# Binding a charged, partly aromatic site on an HD/PDEase protein

A surface that mixes charged side chains with exposed tyrosines poses an awkward problem: a binder must cover the nonpolar patches while replacing the water it strips from polar groups. The site here, on an HD/PDEase domain-containing protein from unclassified Candidatus Bathyarchaeota, spread that mixture across helices, strands and loops.

Target sequence: METLTPLVETIKDSELRRMVQELLTDPPGGLPQPALPLGTCPAGAYQHHSYLGGLVQHTLSVHRIAMTLCDIVEELYGGEVDRDLVKAGAIIHDVMKTYCYEPNGGGGFQTSEYGGMVDHLTLLVAEMHRRGYPTGLIHVVAGHHGDVGPTKPKTLEALVVSVADQADSDLNGKLLRAAEYLLRRSGEQRPQIGSALDALRVVAAKSREGWPGVQRLTES

Starting minibinder, 92 residues: GIEEVKELLEELPGLSQEIVDEIFSEIKEMYEELLKESDVDKLFILVNKYLRKAKYLLYGKLSGYTEDNIDKVISKVNQIFDERFYDVYLNN

Co-folded model of the target and the binder:
């Protein structure tokens, strides 16, 4: 919550800012399990940001990329974009993942029973509708998975968040897979990458020192 | 291995064996093409093509499942396809 507060405060439209703040601080009630704390939740169990704190890190990254895309639209394309709507959508787009994961007992995460039955996006859209949030904000969230999602982005703001989400997911996911391969090749049976920085250190060790560098990282 | 993809598909509740076999056959065919290519530059292009193709196949055929259920299968495919590229790139 505190890590995302500075981003929320940059939303100029007071109604959007209030909606985002409420969604982050007053989660839906009546769910069969408590949410993971936002600061510890991963952004996924399998593909990207699959580590402690990955959700907030991913959210910060998506917001930053999306704002850069807004700059391109306005400064280079000569167009207009609703920056507050982009900010709001980026901040909240994955927040319901806090109900979708649980620790797996081996240092990583797995899908919770609830997350296996109810998609985080479905939960978020339902809750936003229940709260009376504007259709434009609901659409940004609903369309953020782009071509593979249930709703294709039909507004510039939804497209911007979708592209930003895909970029950060791709970067992090490729980094984790490369680091995991290197560790596994060096003898670690089930590598658990605990952060983007740990993954970067593995890749850097291979680049600088070759396989001996990676092997050094697998030893206690 | 590639057979782990089939096992993960079989764990999805309500998915018929016919659809499991159809999806697995397509993914296995892609993987077999990756195994035939030894040129690093051509393999890089082919892996990226097939990662995208597999993603669209899985989301299309499994559209009734949660994103996380689908991502579990996609993650295994990504691992296997990327490993083929890394095996060629880092050992030649």
């Amino acid at each position: 919550m505190e890590t995302l507060t500075p981003l929320v405060e940059t939303i100029k439209d007071s109604e959007l800012r209030r909606m985002v703040q409420e969604l982050l601080t007053d989660p839906p009630g009546g769910l069969p399990q408590p949410a993971l704390p936002l600061g510890t939740c991963p952004a996924g169990a399998y593909q990207h940001h699959s580590y402690l704190g990955g959700l907030v890190q991913h959210t910060l990254s998506v917001h930053r990329i999306a704002m850069t895309l807004c700059d391109i639209v306005e400064e280079l394309y000569g167009g207009e974009v609703d920056r507050d709507l982009v900010k709001a959508g980026a901040i909240i787009h994955d927040v319901m993942k806090t109900y979708c994961y649980e620790p797996n007992g081996g240092g990583g995460f797995q899908t919770s029973e609830y997350g296996g039955m109810v998609d985080h996006l479905t939960l978020l859209v339902a809750e936003m509708h229940r709260r009376g949030y504007p259709t434009g904000l609901i659409h940004v969230v609903a369309g953020h998975h782009g071509d593979v999602g249930p709703t294709k982005p039909k507004t510039l703001e939804a497209l911007v968040v979708s592209v930003a989400d895909q970029a950060d997911s791709d970067l992090n996911g490729k980094l984790l897979r490369a680091a995991e391969y290197l560790l596994r090749r060096s003898g670690e049976q089930r590598p658990q990458i605990g952060s983007a920085l740990d993954a970067l250190r593995v890749v850097a060790a291979k680049s600088r020192e070759g396989w001996p560098g990676v092997q050094r990282l697998t030893e206690s | 291995g590639i057979e782990e993809v089939k096992e993960l598909l079989e764990e999805l509740p309500g998915l018929s064996q016919e659809i499991v076999d159809e999806i697995f056959s397509e993914i296995k065919e892609m993987y077999e093409e990756l195994l035939k290519e030894s040129d690093v530059d051509k393999l890089f292009i082919l892996v990226n093509k097939y990662l995208r193709k597999a993603k669209y196949l899985l989301y299309g055929k499994l559209s009734g499942y949660t994103e996380d259920n689908i991502d579990k299968v996609i993650s295994k495919v990504n691992q296997i396809f990327d490993e083929r590229f890394y095996d060629v790139y880092l050992n030649n």

In the starting model, the binder's fourth helix ran from target Asp119 and Tyr101, past Tyr46 and Gln47, to a target helix bearing Arg177, Tyr181, Arg184 and Arg185. The binder's third helix met target Asp147 and Val148.

All structures and binding outcomes here were predictions, with no measurements behind them. Each design was made from, and compared with, the best one so far, called the template.

## 1. Thr66Tyr

With Thr66Tyr, the binder was predicted to hold the target far less firmly. Binder Thr66, in the loop before the fourth helix, had nestled against target Met117, Val118 and Asp119. The mutant gave no reliable bound structure, so crowding by the larger ring was only a plausible explanation.

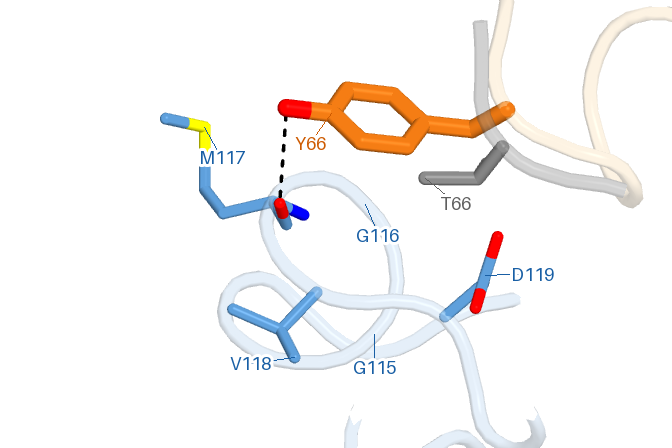
Thr66Tyr beside target Met117, Val118 and Asp119, with the old side chain gray, the new one orange and target residues blue. The close-ups each come from a single predicted structure, whose polar contacts are dashed; some don't hold up in repeat predictions, and the text doesn't count them.

## 2. Thr66Tyr and Asp68Leu

Under Thr66Tyr and Asp68Leu, predicted affinity fell steeply. Binder Asp68, early in the fourth helix, had hydrogen-bonded to target Tyr101 and Thr111, which a leucine side chain cannot do. The binder's placement became uncertain, but Thr66Tyr alone had already had that effect, leaving the leucine's share unknown.

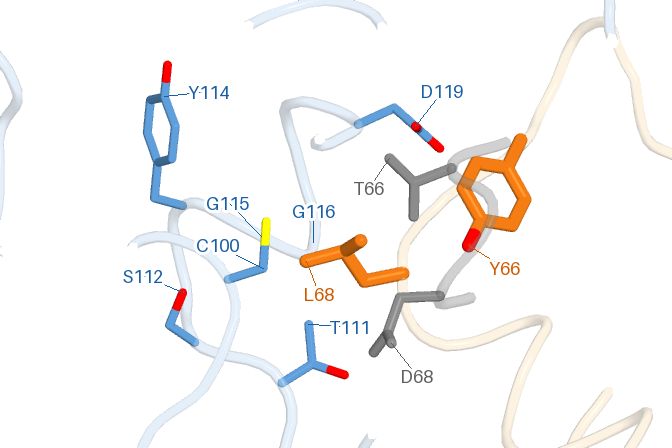
Thr66Tyr and Asp68Leu laid onto the template's pose, near target Thr111, Gly116 and Asp119.

## 3. Asn69Asp

Following Asn69Asp, the binder was expected to bind about as tightly as the template, which was retained. Binder Asn69, on the fourth helix, had only grazed target Gly116, and aspartate found no lasting partner. Binder Thr66 also lost its contact with target Asp119, apparently at little cost.

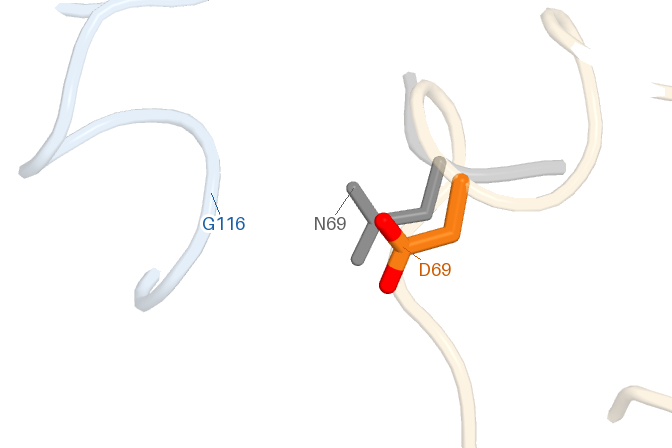
Asn69Asp beside target Gly116.

## 4. Tyr86Gly

With Tyr86Gly, the modelled hold on the target was far weaker. Binder Tyr86, late in the fourth helix, had rested on target Ala178 and Tyr181. Glycine removed the ring and may also have loosened the helix, though without a dependable model of the complex neither cause could be established.

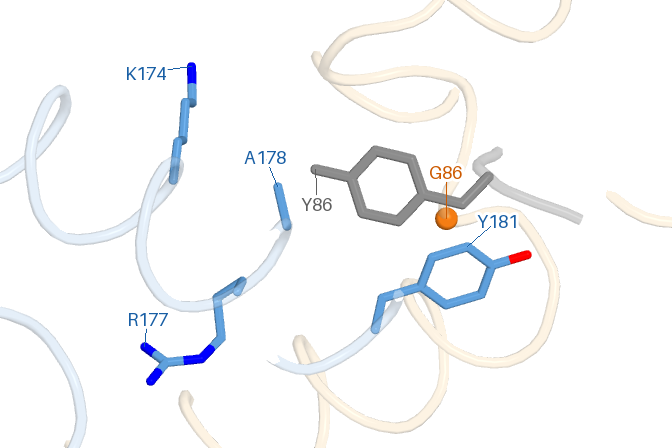
Tyr86Gly with target Lys174, Arg177, Ala178 and Tyr181.

## 5. Thr66Val and Asp68Leu

Under Thr66Val and Asp68Leu, computed affinity dropped sharply, and no convincing bound arrangement emerged. Valine kept roughly the shape that had fitted against target Met117, Val118 and Asp119 but lacked the hydroxyl, while leucine gave up the hydrogen bonds to target Tyr101 and Thr111. Lost polarity may have mattered, but neither mutation was tested alone.

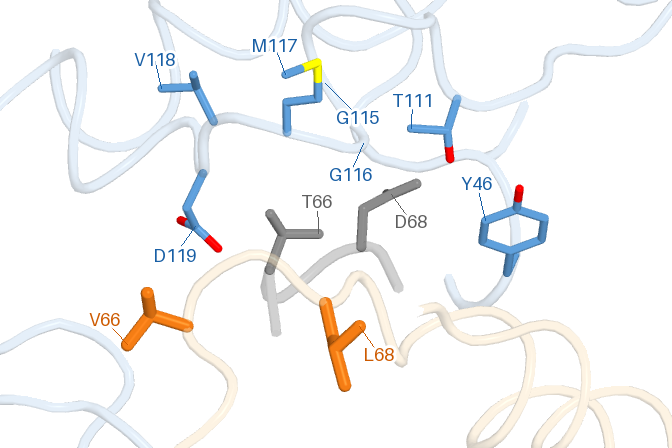
Thr66Val and Asp68Leu laid onto the template's pose, near target Tyr46, Thr111 and Met117.

## 6. Glu83Arg

Following Glu83Arg, the binder was predicted to bind far less tightly. Binder Glu83, on the fourth helix, had leaned on target Tyr181 and formed a salt bridge with target Arg184. The mutant could not be placed reliably, but reversing the charge probably turned that attraction into repulsion.

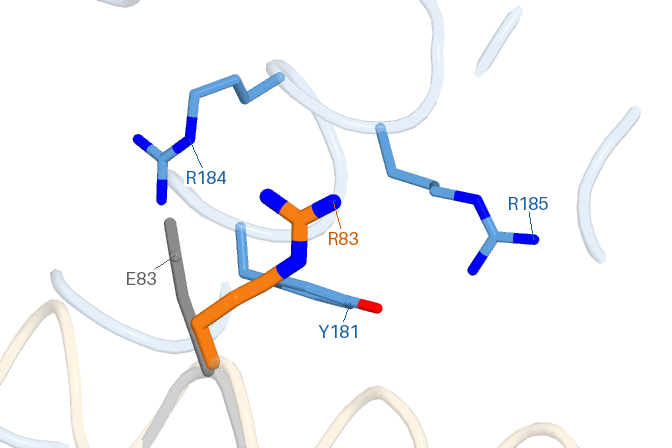
Glu83Arg laid onto the template's pose, with target Tyr181, Arg184 and Arg185.

## 7. Asp68Asn

With Asp68Asn, the modelled binder held the target about as firmly, and the template stood. The amide kept the hydrogen bond to target Tyr101, lost the one to Thr111 and the contact with Tyr46, and bonded to the backbone of target Gly115. Binder Thr66 gained a hydrogen bond to the backbone of target Gly116. The negative charge thus seemed dispensable.

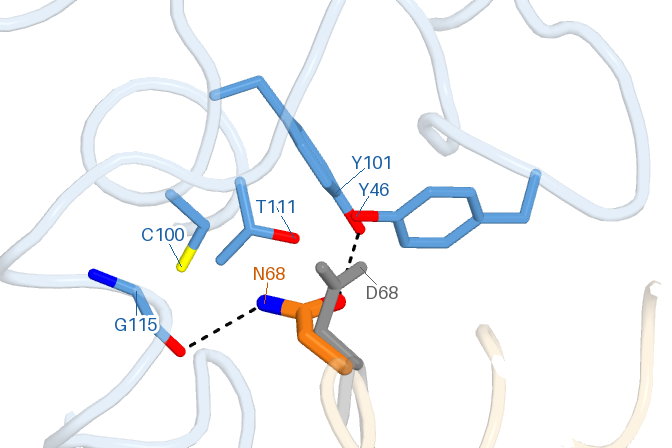
Asp68Asn among target Tyr46, Tyr101, Thr111 and Gly115.

## 8. Asp82Ser

Under Asp82Ser, predicted affinity went far down. Binder Asp82, on the fourth helix, had formed a salt bridge with target Arg177, whereas the short, neutral serine made no persistent contact. Hydrogen bonds from binder Asn78 to target Gln47 and binder Asn91 to target Arg185 also vanished, suggesting that the bridge had helped seat the helix.

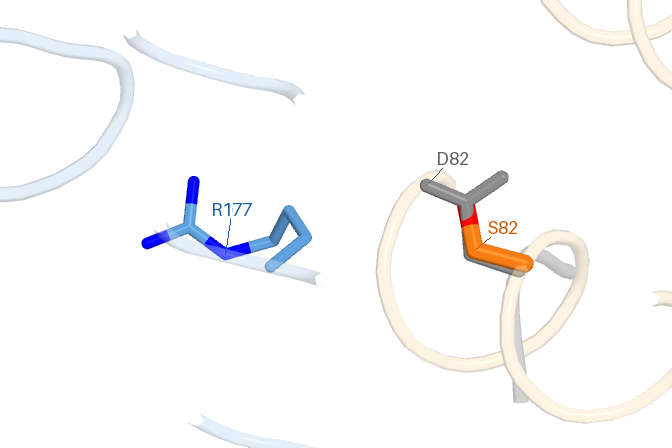
Asp82Ser beside target Arg177.

## 9. Asp68Pro and Leu90Arg

Following Asp68Pro and Leu90Arg, the binder was expected to bind far less tightly, and its position was unresolved. Proline removed the group that had bonded to target Tyr101 and Thr111. At the fourth helix's other end, arginine replaced a nonpolar contact with target Tyr181 and brought positive charge to a basic region. Either mutation could have been responsible.

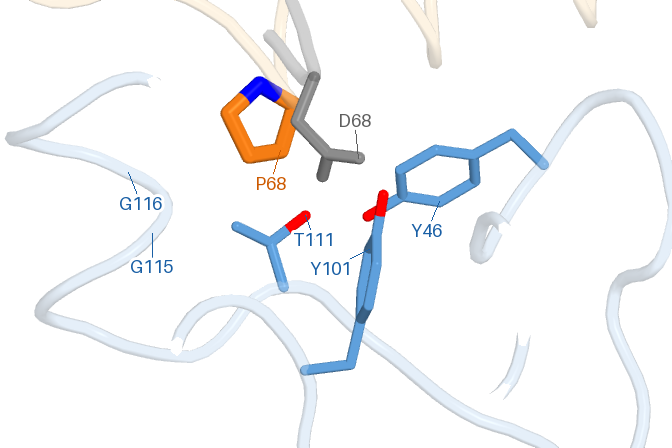
Asp68Pro laid onto the template's pose, near target Tyr46, Tyr101 and Thr111.

## 10. Glu83Asp

With Glu83Asp, the binder was predicted to hold the target more firmly, and this design became the template. The shorter acid preserved both the salt bridge to target Arg184 and the contact with target Tyr181. Binder Gln79 now met target Arg184, and binder Asp87 settled against target Tyr181, perhaps because the helices could fit together more closely.

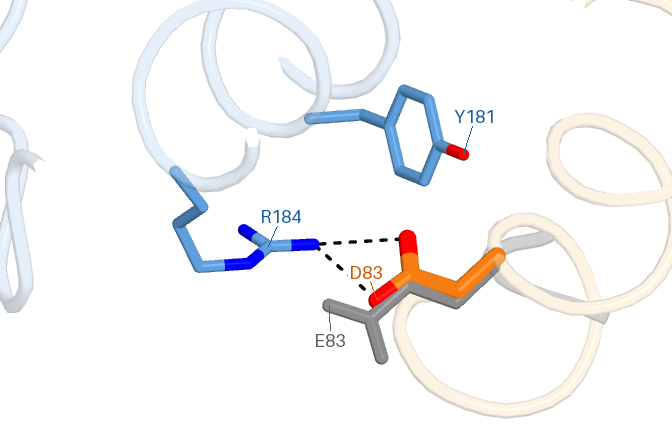
Glu83Asp with target Tyr181 and Arg184.

## 11. Leu90Tyr

Under Leu90Tyr, computed affinity rose, and the mutation joined Glu83Asp in the template. Binder Leu90 had touched only target Tyr181, while tyrosine also reached target Leu182 and Lys206. Binder Tyr86 gained contact with target Arg177. The larger side chain probably helped by covering more nonpolar surface.

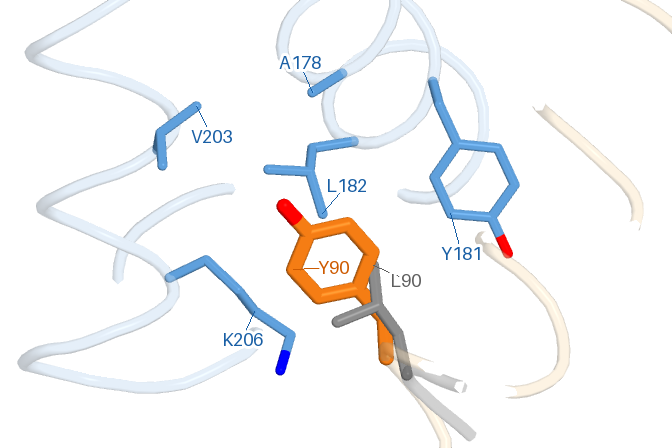
Leu90Tyr among target Tyr181, Leu182, Val203 and Lys206.

## 12. Tyr86Gln

Following Tyr86Gln, the binder was expected to bind less tightly, and the mutation was dropped. Binder Tyr86 had spanned target Arg177, Ala178 and Tyr181, but glutamine reached only the last. Together with the glycine result, this suggested that the patch needed a broad side chain to cover it.

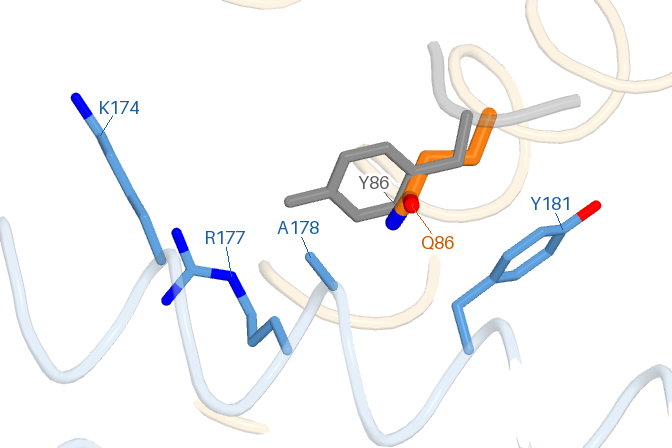
Tyr86Gln facing target Arg177, Ala178 and Tyr181.

## 13. Ile74Leu and Tyr86Phe

With Ile74Leu and Tyr86Phe, the modelled binder held the target more firmly, and both mutations entered the template. Midway along the fourth helix, binder Leu74 lay against target Gln47, which isoleucine had only brushed in the previous template. Binder Phe86 kept the ring's contacts with target Arg177, Ala178 and Tyr181, so the hydroxyl appeared unnecessary.

New hydrogen bonds joined the backbone of binder Tyr90 to target Lys206 and binder Asn91 to target Trp211. Those from binder Asp71 to target Gln47 and binder Ser75 to the backbone of target Tyr46 disappeared. Neither mutation could be credited separately.

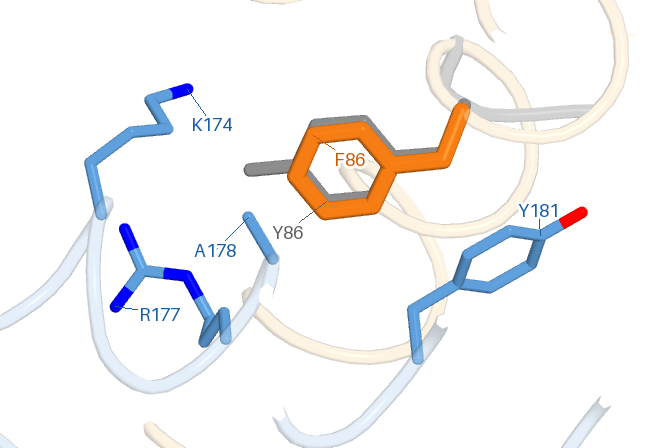
Tyr86Phe facing target Arg177, Ala178 and Tyr181.

## 14. Tyr56Lys

Under Tyr56Lys, predicted affinity held roughly steady, leaving the template unchanged. Binder Tyr56, on the third helix, had hydrogen-bonded to target Asp147 and lain across it and Val148. Lysine scarcely reached either, although a new hydrogen bond from binder Asn48 to target Lys174 may have compensated.

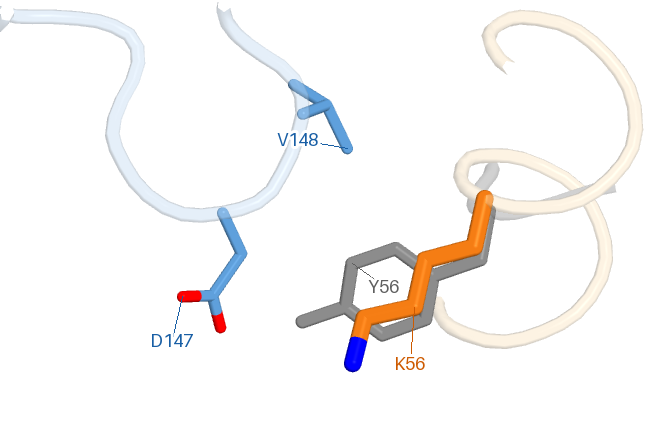
Tyr56Lys beside target Asp147 and Val148.

## 15. Tyr56Met

Following Tyr56Met, the binder was expected to bind about as tightly as the template, and the mutation was not kept. Methionine still touched target Asp147 but lost the hydrogen bond and the contact with target Val148. Since lysine had also been tolerated, the tyrosine's interactions probably contributed little.

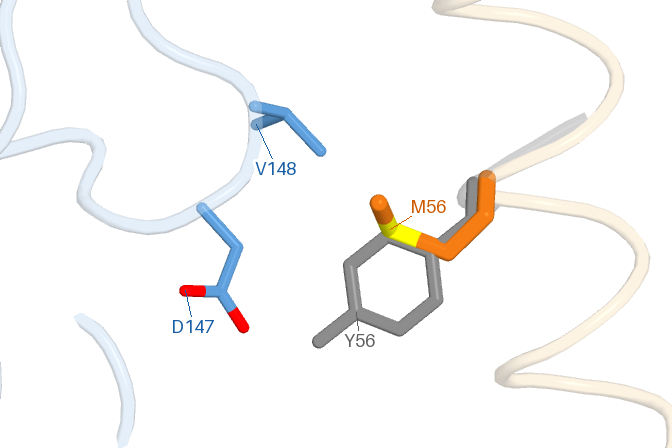
Tyr56Met beside target Asp147 and Val148.

## 16. Asp87Leu

With Asp87Leu, the predicted hold on the target was far weaker. In the template's fourth helix, Asp87 had hydrogen-bonded to target Tyr181 and formed a salt bridge with target Arg185. Leucine found no stable partner, and the binder shifted: its Phe86 met target Arg184 and Arg185, while its Lys55 and Tyr56 left target Val148 and Asp147, respectively. The acid had probably helped fix the binder's orientation.

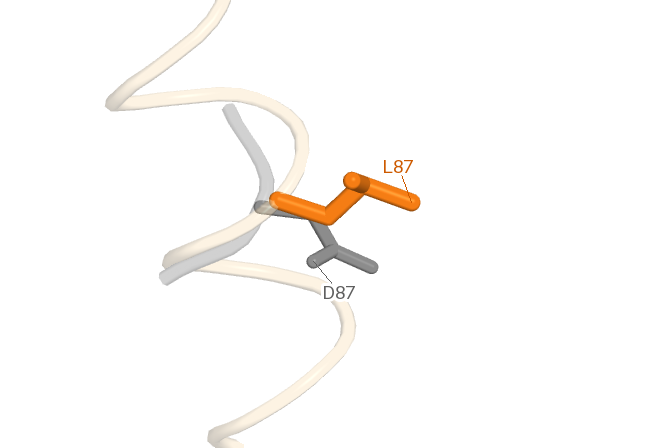
Asp87Leu with the template laid onto the new pose and no target residue near enough to draw.

## The best design

The best design came from step 13 and carried Ile74Leu, Glu83Asp, Tyr86Phe and Leu90Tyr. Its predicted binding was far better than that of the starting design, and its interface was modelled with confidence.

Final sequence: GIEEVKELLEELPGLSQEIVDEIFSEIKEMYEELLKESDVDKLFILVNKYLRKAKYLLYGKLSGYTEDNIDKVLSKVNQIFDDRFFDVYYNN

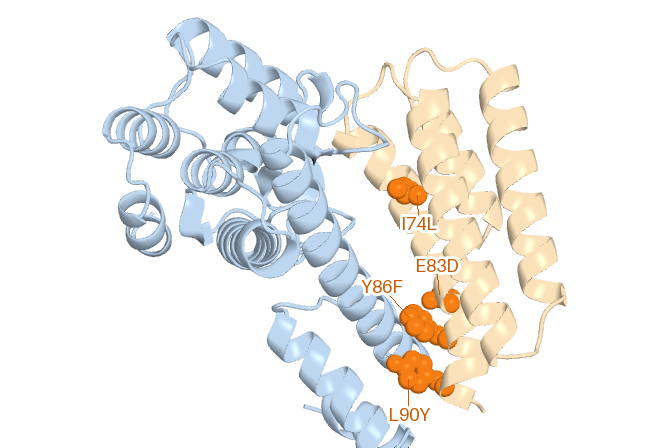
The whole final complex, with the target pale blue, the binder pale orange and side chains differing from the start as orange spheres.

## What this target wanted from a binder

The predictions favored a fourth helix that matched acids to the target's basic residues: binder Asp82 to target Lys174 and Arg177, binder Asp83 to target Arg184, and binder Asp87 to target Arg185. Aspartate outperformed glutamate at 83. They also favored aromatic rings at binder positions 86 and 90, against target Tyr181. Leucine at 74 was supported only alongside phenylalanine at 86.

At the other end, the models supported keeping binder Thr66 and a small hydrogen-bonding residue, aspartate or asparagine, at 68. Binder positions 56 and 69 tolerated the substitutions tried. The predictions argued against a bulky ring at 66, nonpolar residues at both 66 and 68, losing the ring at 86, neutralizing 82 or 87, and reversing the charge at 83.